Q: How does a binder cope with a site where acidic side chains, which need polar partners, sit beside hydrophobic ones, which favor burial? That is the problem on this nucleotidyltransferase from Adonisia turfae.

The target sequence is: MGTAQSLSNTSEKKILTHKAVAASIQENLQSIQSFDVKSLELFGSVARNEATESSDLDFLVDFNSPATFDRYMDLKFFLENLFKCPIDLVTKRSLKPALQATVLKEAIRVA

The starting nanobody is: EVQLVESGGGLVQAGGSLRLSCVASGITLKKNQLAWYRQPPGNERDWVATIIQRYTAYADSVKGRFTVSRDNAKNTLYLQMNSLEPEDTATYYCWDGRYNIWGQGTLVTVSS

Predicted complex (target, then binder):
């Protein structure tokens, strides 16, 4: 059988940009909205263009009604499958108001 | 088993400095929302400072004097306290907001 399996580079990397993240979110907006998402913001290193191959994606989420553990985990799992990297999903309501304000100064609304 | 253990409290004169440490075991602090609270004698526990990743926020009473930071390699949260005043006397607690766990507290006494 002819084609040898080539060794793939183990250094596969795609460093996610905030534009690529935003585009993927928009392509999947119906699925994301099915989790009762009111808003979704990207923050952290990807939002600052400081991401590395090992960076998590950090999202700040607000739900239309108080989040259940299941809804939170379903969204987190969905995003992990979409982006193939660890997702740090933080609810806005879990942050102290002053901390929320600091995070939002750098955040990028993606949904 | 998950624990947060504070240390670095003690007696210090007004105007002095202390650095508090909170070492986590059984979890990594990584990117968690973490905070320092304090409970003055006979009073409720008050929020002091909060950090998530590199983002920080402070209670008005401590802005400019206190600095919260973390060292992920040592799995440790810090509170650097400068220009201490007698009103800063309290038991200081660290808190991990991801797991909603508290340390046991470390006493800071600021004398005039």

A: It has to suit both chemistries at once. Every structure and binding effect here is inferred by computation, not observed. Mutations are always in the binder, and numbering is sequential along each chain rather than by an antibody scheme.

Q: The first round pairs Lys31Leu in CDR1 with Ile52Thr in CDR2. What happens?

A: Lys31 forms salt bridges with target Asp56 and Asp58, while Ile52 rests against target Val90 and Leu99. The pair is predicted to bind worse than the start, with no reliable placement. Losing either the charge or the hydrophobic bulk could be responsible.

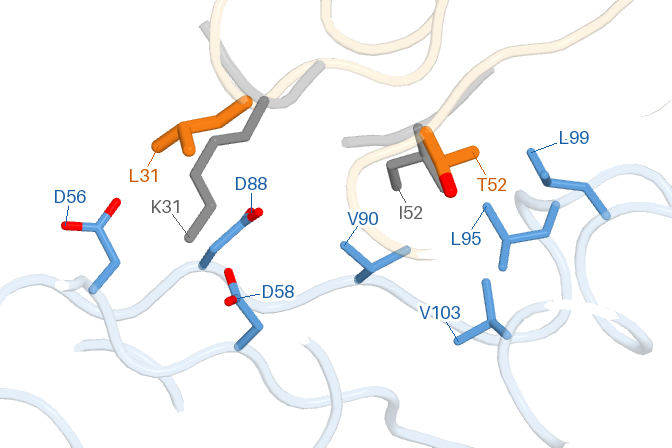
Lys31Leu and Ile52Thr are overlaid on the earlier pose, with old side chains gray, new ones orange and target residues, including Asp56, Asp58 and Leu99, blue. Only one of the repeated predictions is pictured each time, with dashes for its possible hydrogen bonds; the text follows the consensus of the predictions, so the two can differ.

Q: What about Thr56Leu in CDR2?

A: Thr56 only grazes target Leu99 and Thr102. Predicted affinity falls, and there is no dependable structure to explain why.

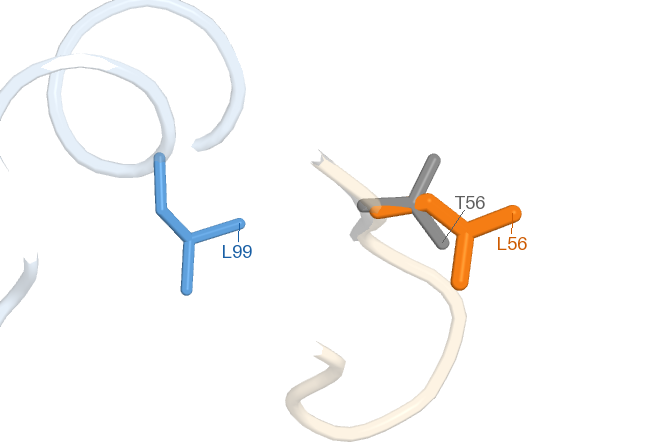
Thr56Leu is shown beside target Leu99.

Q: And Lys31Tyr?

A: This replaces the lysine paired with target Asp56 and Asp58, and it underperforms in silico. Its position is uncertain, but a neutral ring probably cannot substitute for a positive charge among carboxylates.

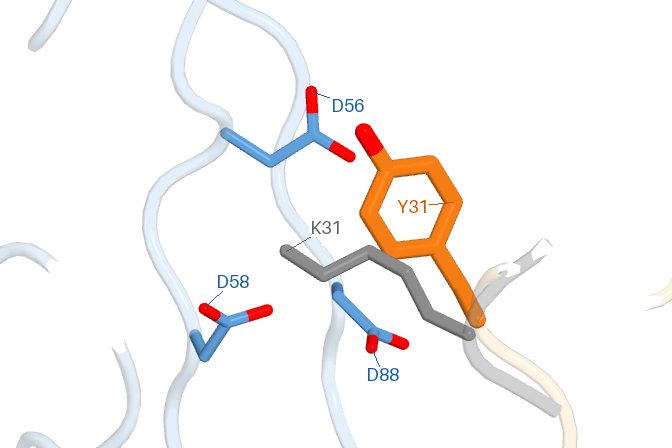
Lys31Tyr is overlaid on the earlier pose near target Asp56, Asp58 and Asp88.

Q: How does Ala57Trp in CDR2 fare?

A: Ala57 nestles against Ala98 and Leu99 on a target helix. The mutation is computed to be unfavorable. No trustworthy pose emerges, though the indole may simply be too large.

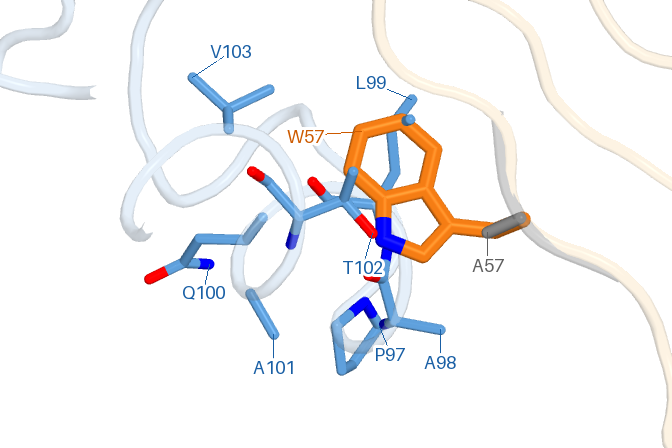
Ala57Trp is shown with target Ala98, Leu99 and Thr102.

Q: What do Ile52Leu and Thr56Ile do together?

A: Ile52 touches target Val90 and Leu99, and Thr56 skims Leu99 and Thr102. The pair outperforms the start in silico and becomes the running best. Leu52 meets target Phe43 and Leu99, while Ile56 just brushes Leu99. Binder Trp47 and Trp95 gain contact with target Ala98 and Lys96, respectively. Leucine's branching may fit better, but this round cannot separate the mutations.

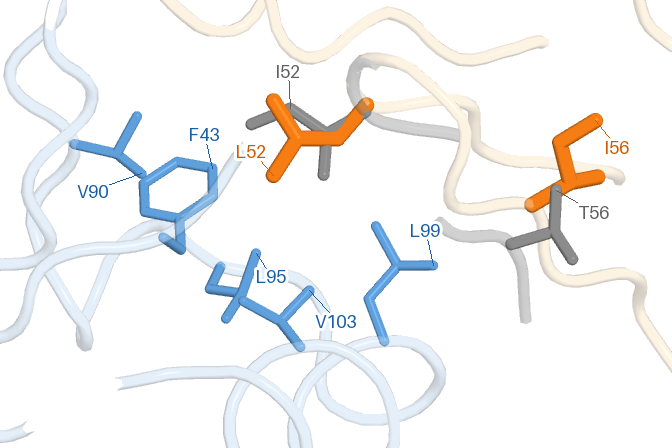
Ile52Leu and Thr56Ile are shown with target Phe43, Val90 and Leu99.

Q: On that design, what does Gln53Arg in CDR2 do?

A: Gln53 hydrogen-bonds to target Asp58. Predicted affinity falls sharply, and the variant has no reliable pose. Arginine may be too bulky despite its complementary charge.

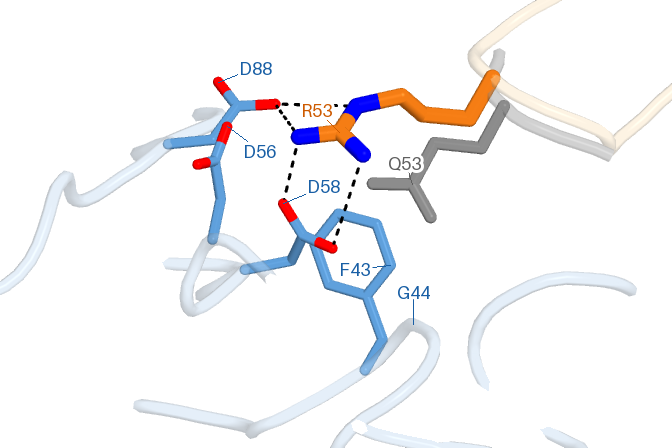
Gln53Arg is shown near target Asp56, Asp58 and Asp88.

Q: What if Leu52Ile restores the original residue?

A: Leu52 lies against target Phe43 and Leu99. Reverting it is predicted to diminish binding and leaves the placement uncertain. Since binder Ile56 stays, leucine itself appears to matter, probably through its shape.

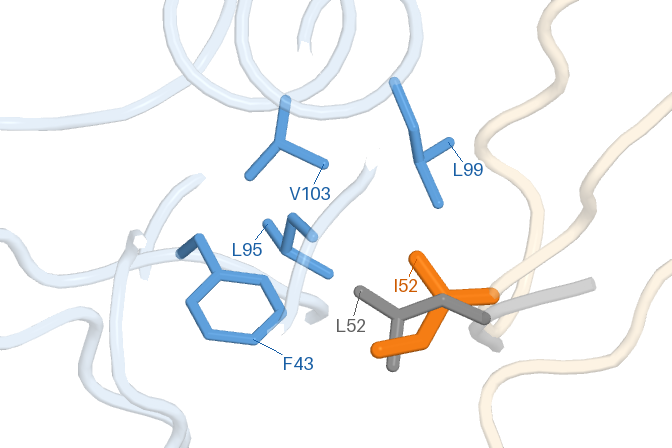
Leu52Ile is shown with target Phe43, Leu95 and Leu99.

Q: And Thr50Ser in CDR2?

A: Thr50 contacts target Lys96 and Leu99. Serine is predicted to bind far better and joins the running best. It keeps the Leu99 contact, while binder Trp47 settles against target Lys96 and binder Leu52 reaches target Leu95. Target Lys96 loses hydrogen bonds from binder Gln33 and Tyr37, plus contact with binder Trp95. Removing a methyl group may let the surfaces nest more comfortably, outweighing those losses.

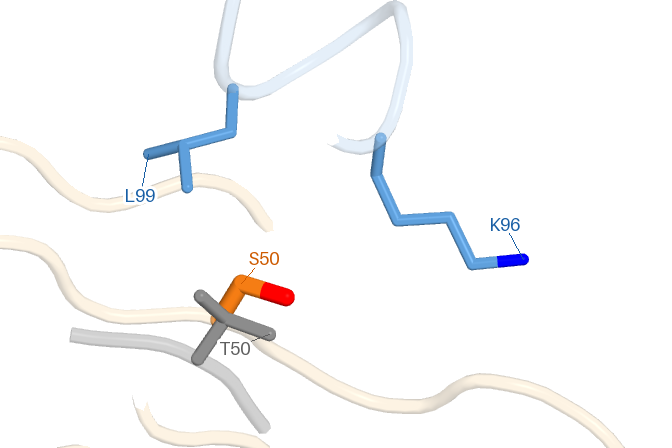
Thr50Ser is shown with target Lys96 and Leu99.

Q: What about Gln33Glu in CDR1 with Ser50Thr?

A: Gln33 hydrogen-bonds to the target's Ser94 backbone and touches Leu95 and Leu99; Ser50 also touches Leu99. The pair is computed to be strongly unfavorable, without a credible pose. Restoring threonine could account for that, though glutamate also cannot donate a hydrogen bond.

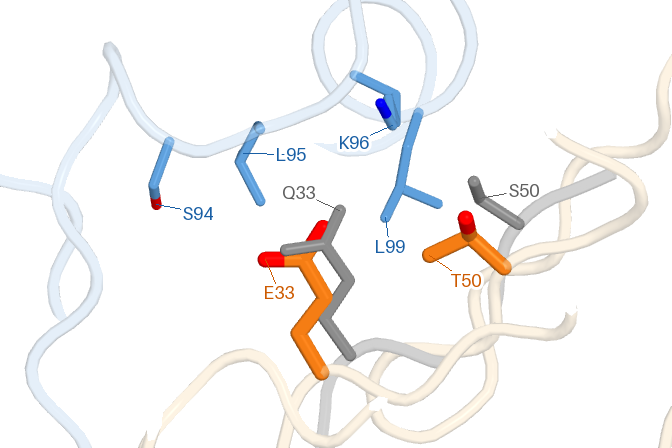
Gln33Glu and Ser50Thr are shown with target Ser94, Leu95, Lys96 and Leu99.

Q: What does Gln53Gly do?

A: In the running best, Gln53 hydrogen-bonds to target Asp58 and Asp88. Predicted affinity falls steeply. Glycine makes no lasting contact, binder Lys31 loses its salt bridge to target Asp58, and binder Leu52 leaves target Leu99. The glutamine may help position its neighbors.

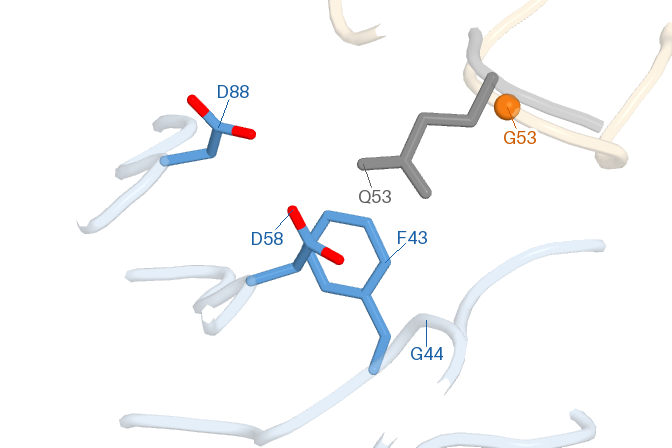
Gln53Gly is shown near target Asp58 and Asp88.

Q: And Tyr55Ser in CDR2?

A: Tyr55 lies against target Phe43, Gly44, Thr102, Val103 and Glu106, hydrogen-bonding to Arg48, Glu106 and the Gly44 backbone. Serine underperforms in silico. It retains only Thr102 and Val103, and binder Lys31 loses a salt bridge to target Asp88. A hydroxyl without the ring apparently lacks the reach.

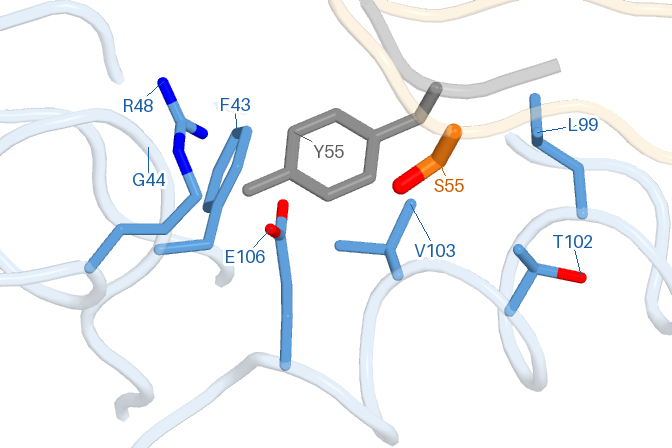
Tyr55Ser is shown with target Phe43, Arg48, Thr102, Val103 and Glu106.

Q: How about Gln33Glu with Ala57Leu?

A: Gln33 engages target Ser94, Leu95 and Leu99, and Ala57 abuts Ala98 and Leu99. This variant is predicted to bind far worse and cannot be placed confidently. A buried charge, crowding at the helix, or both could be the cause.

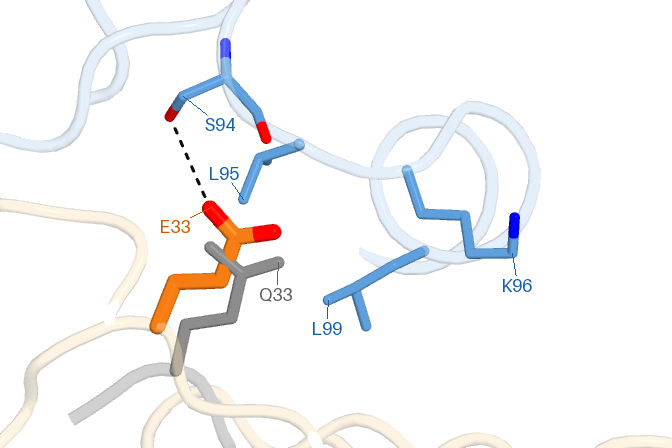
Gln33Glu is shown with target Ser94, Leu95 and Leu99.

Q: What happens with Gln53Lys?

A: It replaces the amide bonded to target Asp58 and Asp88, and predicted affinity falls. Lys53 forms salt bridges with target Asp56, Asp58 and Asp88, but binder Lys31 loses Asp58 and binder Leu52 loses target Leu99. The lysines may compete for the same carboxylates.

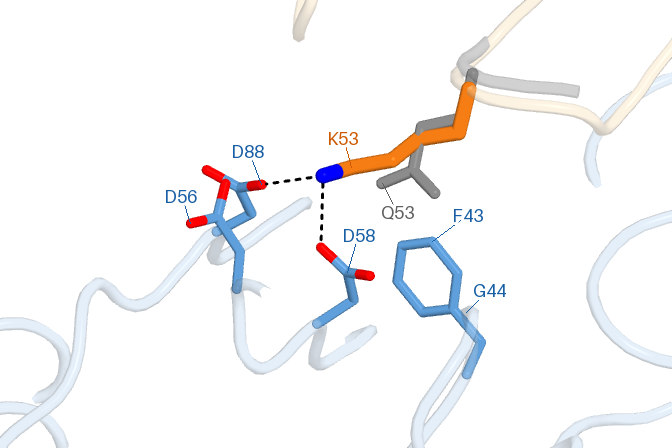
Gln53Lys is shown with target Asp56, Asp58 and Asp88.

Q: And Ser50Thr with Arg54Lys, both in CDR2?

A: Ser50 touches target Leu99, while Arg54 pairs with target Glu50 close to the like-charged target Arg48. The combination underperforms badly in silico. Lys54 loses the salt bridge but stays near Arg48. Thr50 touches target Lys96 again and the earlier hydrogen bonds to that residue return, while binder Leu52 loses target Leu95 and binder Gln33 loses target Leu99. Threonine alone might explain the drop, so lysine's share is unclear.

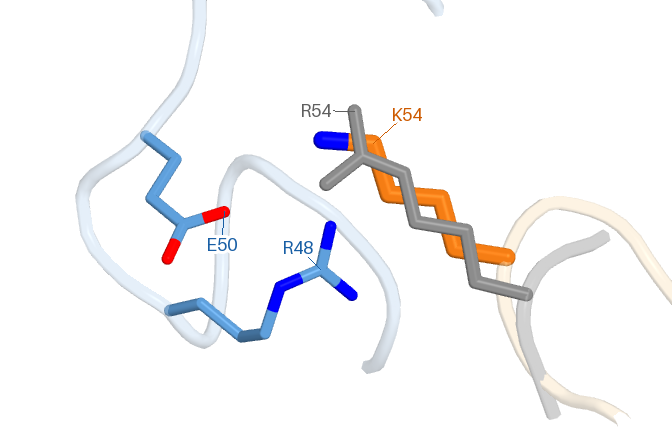
Arg54Lys is shown with target Arg48 and Glu50.

Q: What does Gln53Arg do now that the binder carries Ser50?

A: Gln53 here bonds to target Asp58 and Asp88. The mutation is again computed to be strongly unfavorable. Arginine forms salt bridges with both, but binder Lys31 loses both, and binder Tyr37 leaves target Lys96. The new charge seems to displace existing interactions.

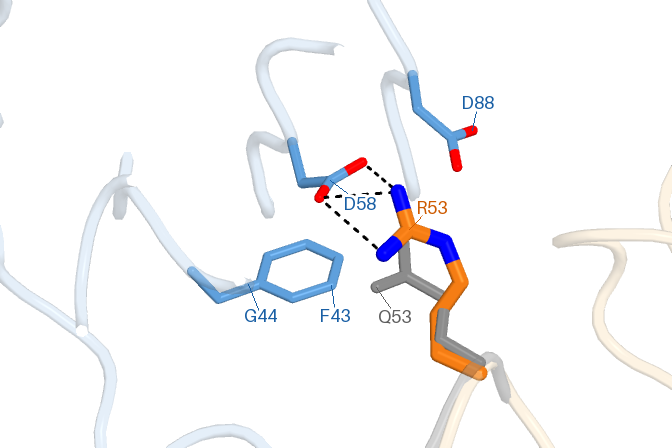
Gln53Arg is shown beside target Asp58 and Asp88.

Q: What about Lys31Pro with Leu52Met?

A: Lys31 pairs with target Asp56, Asp58 and Asp88, and Leu52 contacts target Phe43, Leu95 and Leu99. Together the mutations are predicted to diminish binding. Proline merely touches Asp88, methionine trades Leu99 for target Val90, and binder Ser50 also loses Leu99. The missing charge is a plausible cause, though it is not isolated.

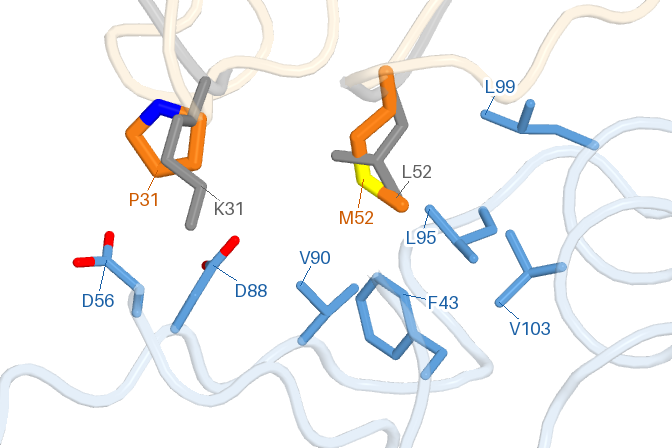
Lys31Pro and Leu52Met are shown with target Phe43, Asp88, Val90 and Leu99.

Q: And Gln33Asn?

A: Gln33 bonds to the target's Ser94 backbone and touches Leu95 and Leu99. Asparagine is predicted to boost binding and enters the running best. It keeps Ser94 and Leu95 but gives up Leu99. A shorter amide may be cheaper to hold still, although the contacts alone do not explain the gain.

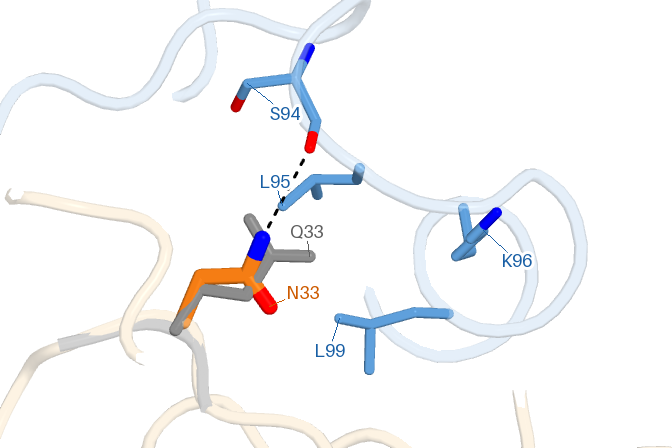
Gln33Asn is shown with target Ser94, Leu95 and Leu99.

Q: Which design is best overall?

A: The one carrying Gln33Asn, Thr50Ser, Ile52Leu and Thr56Ile. It is predicted to bind far better than the start, with a confidently modelled interface.

Its sequence is: EVQLVESGGGLVQAGGSLRLSCVASGITLKKNNLAWYRQPPGNERDWVASILQRYIAYADSVKGRFTVSRDNAKNTLYLQMNSLEPEDTATYYCWDGRYNIWGQGTLVTVSS

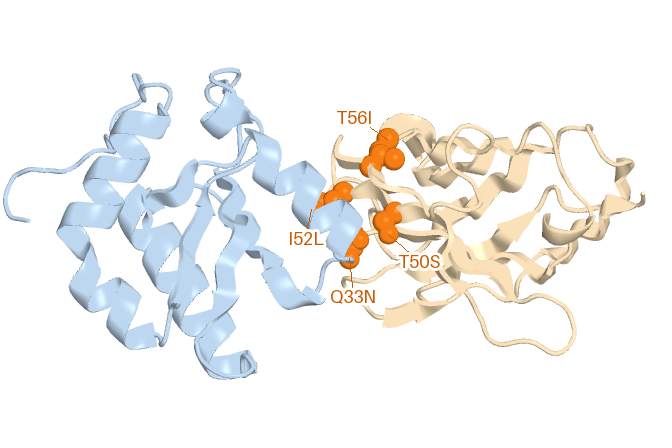
The final complex is shown with the target pale blue, the binder pale orange and the changed side chains as orange spheres.

Q: What does this target want from a binder?

A: At the target's aspartates, the predictions favor binder Lys31 beside a neutral Gln53. Against the hydrophobic patch of target Phe43, Leu95 and Leu99, they favor binder Leu52, with small residues at 50 and 57. Binder Tyr55 supplies both ring packing and hydrogen bonds, and a short amide at 33 suits the target's Ser94 backbone.

They disfavor adding positive charge or removing the side chain at binder position 53, shrinking 55 and placing a large ring at 57. Every variant lacking Lys31 also underperforms in silico, as does every one with Glu33, though that appears only alongside other mutations. Overall, they favor small adjustments of shape that preserve the main polar pairings over new salt bridges that compete with them.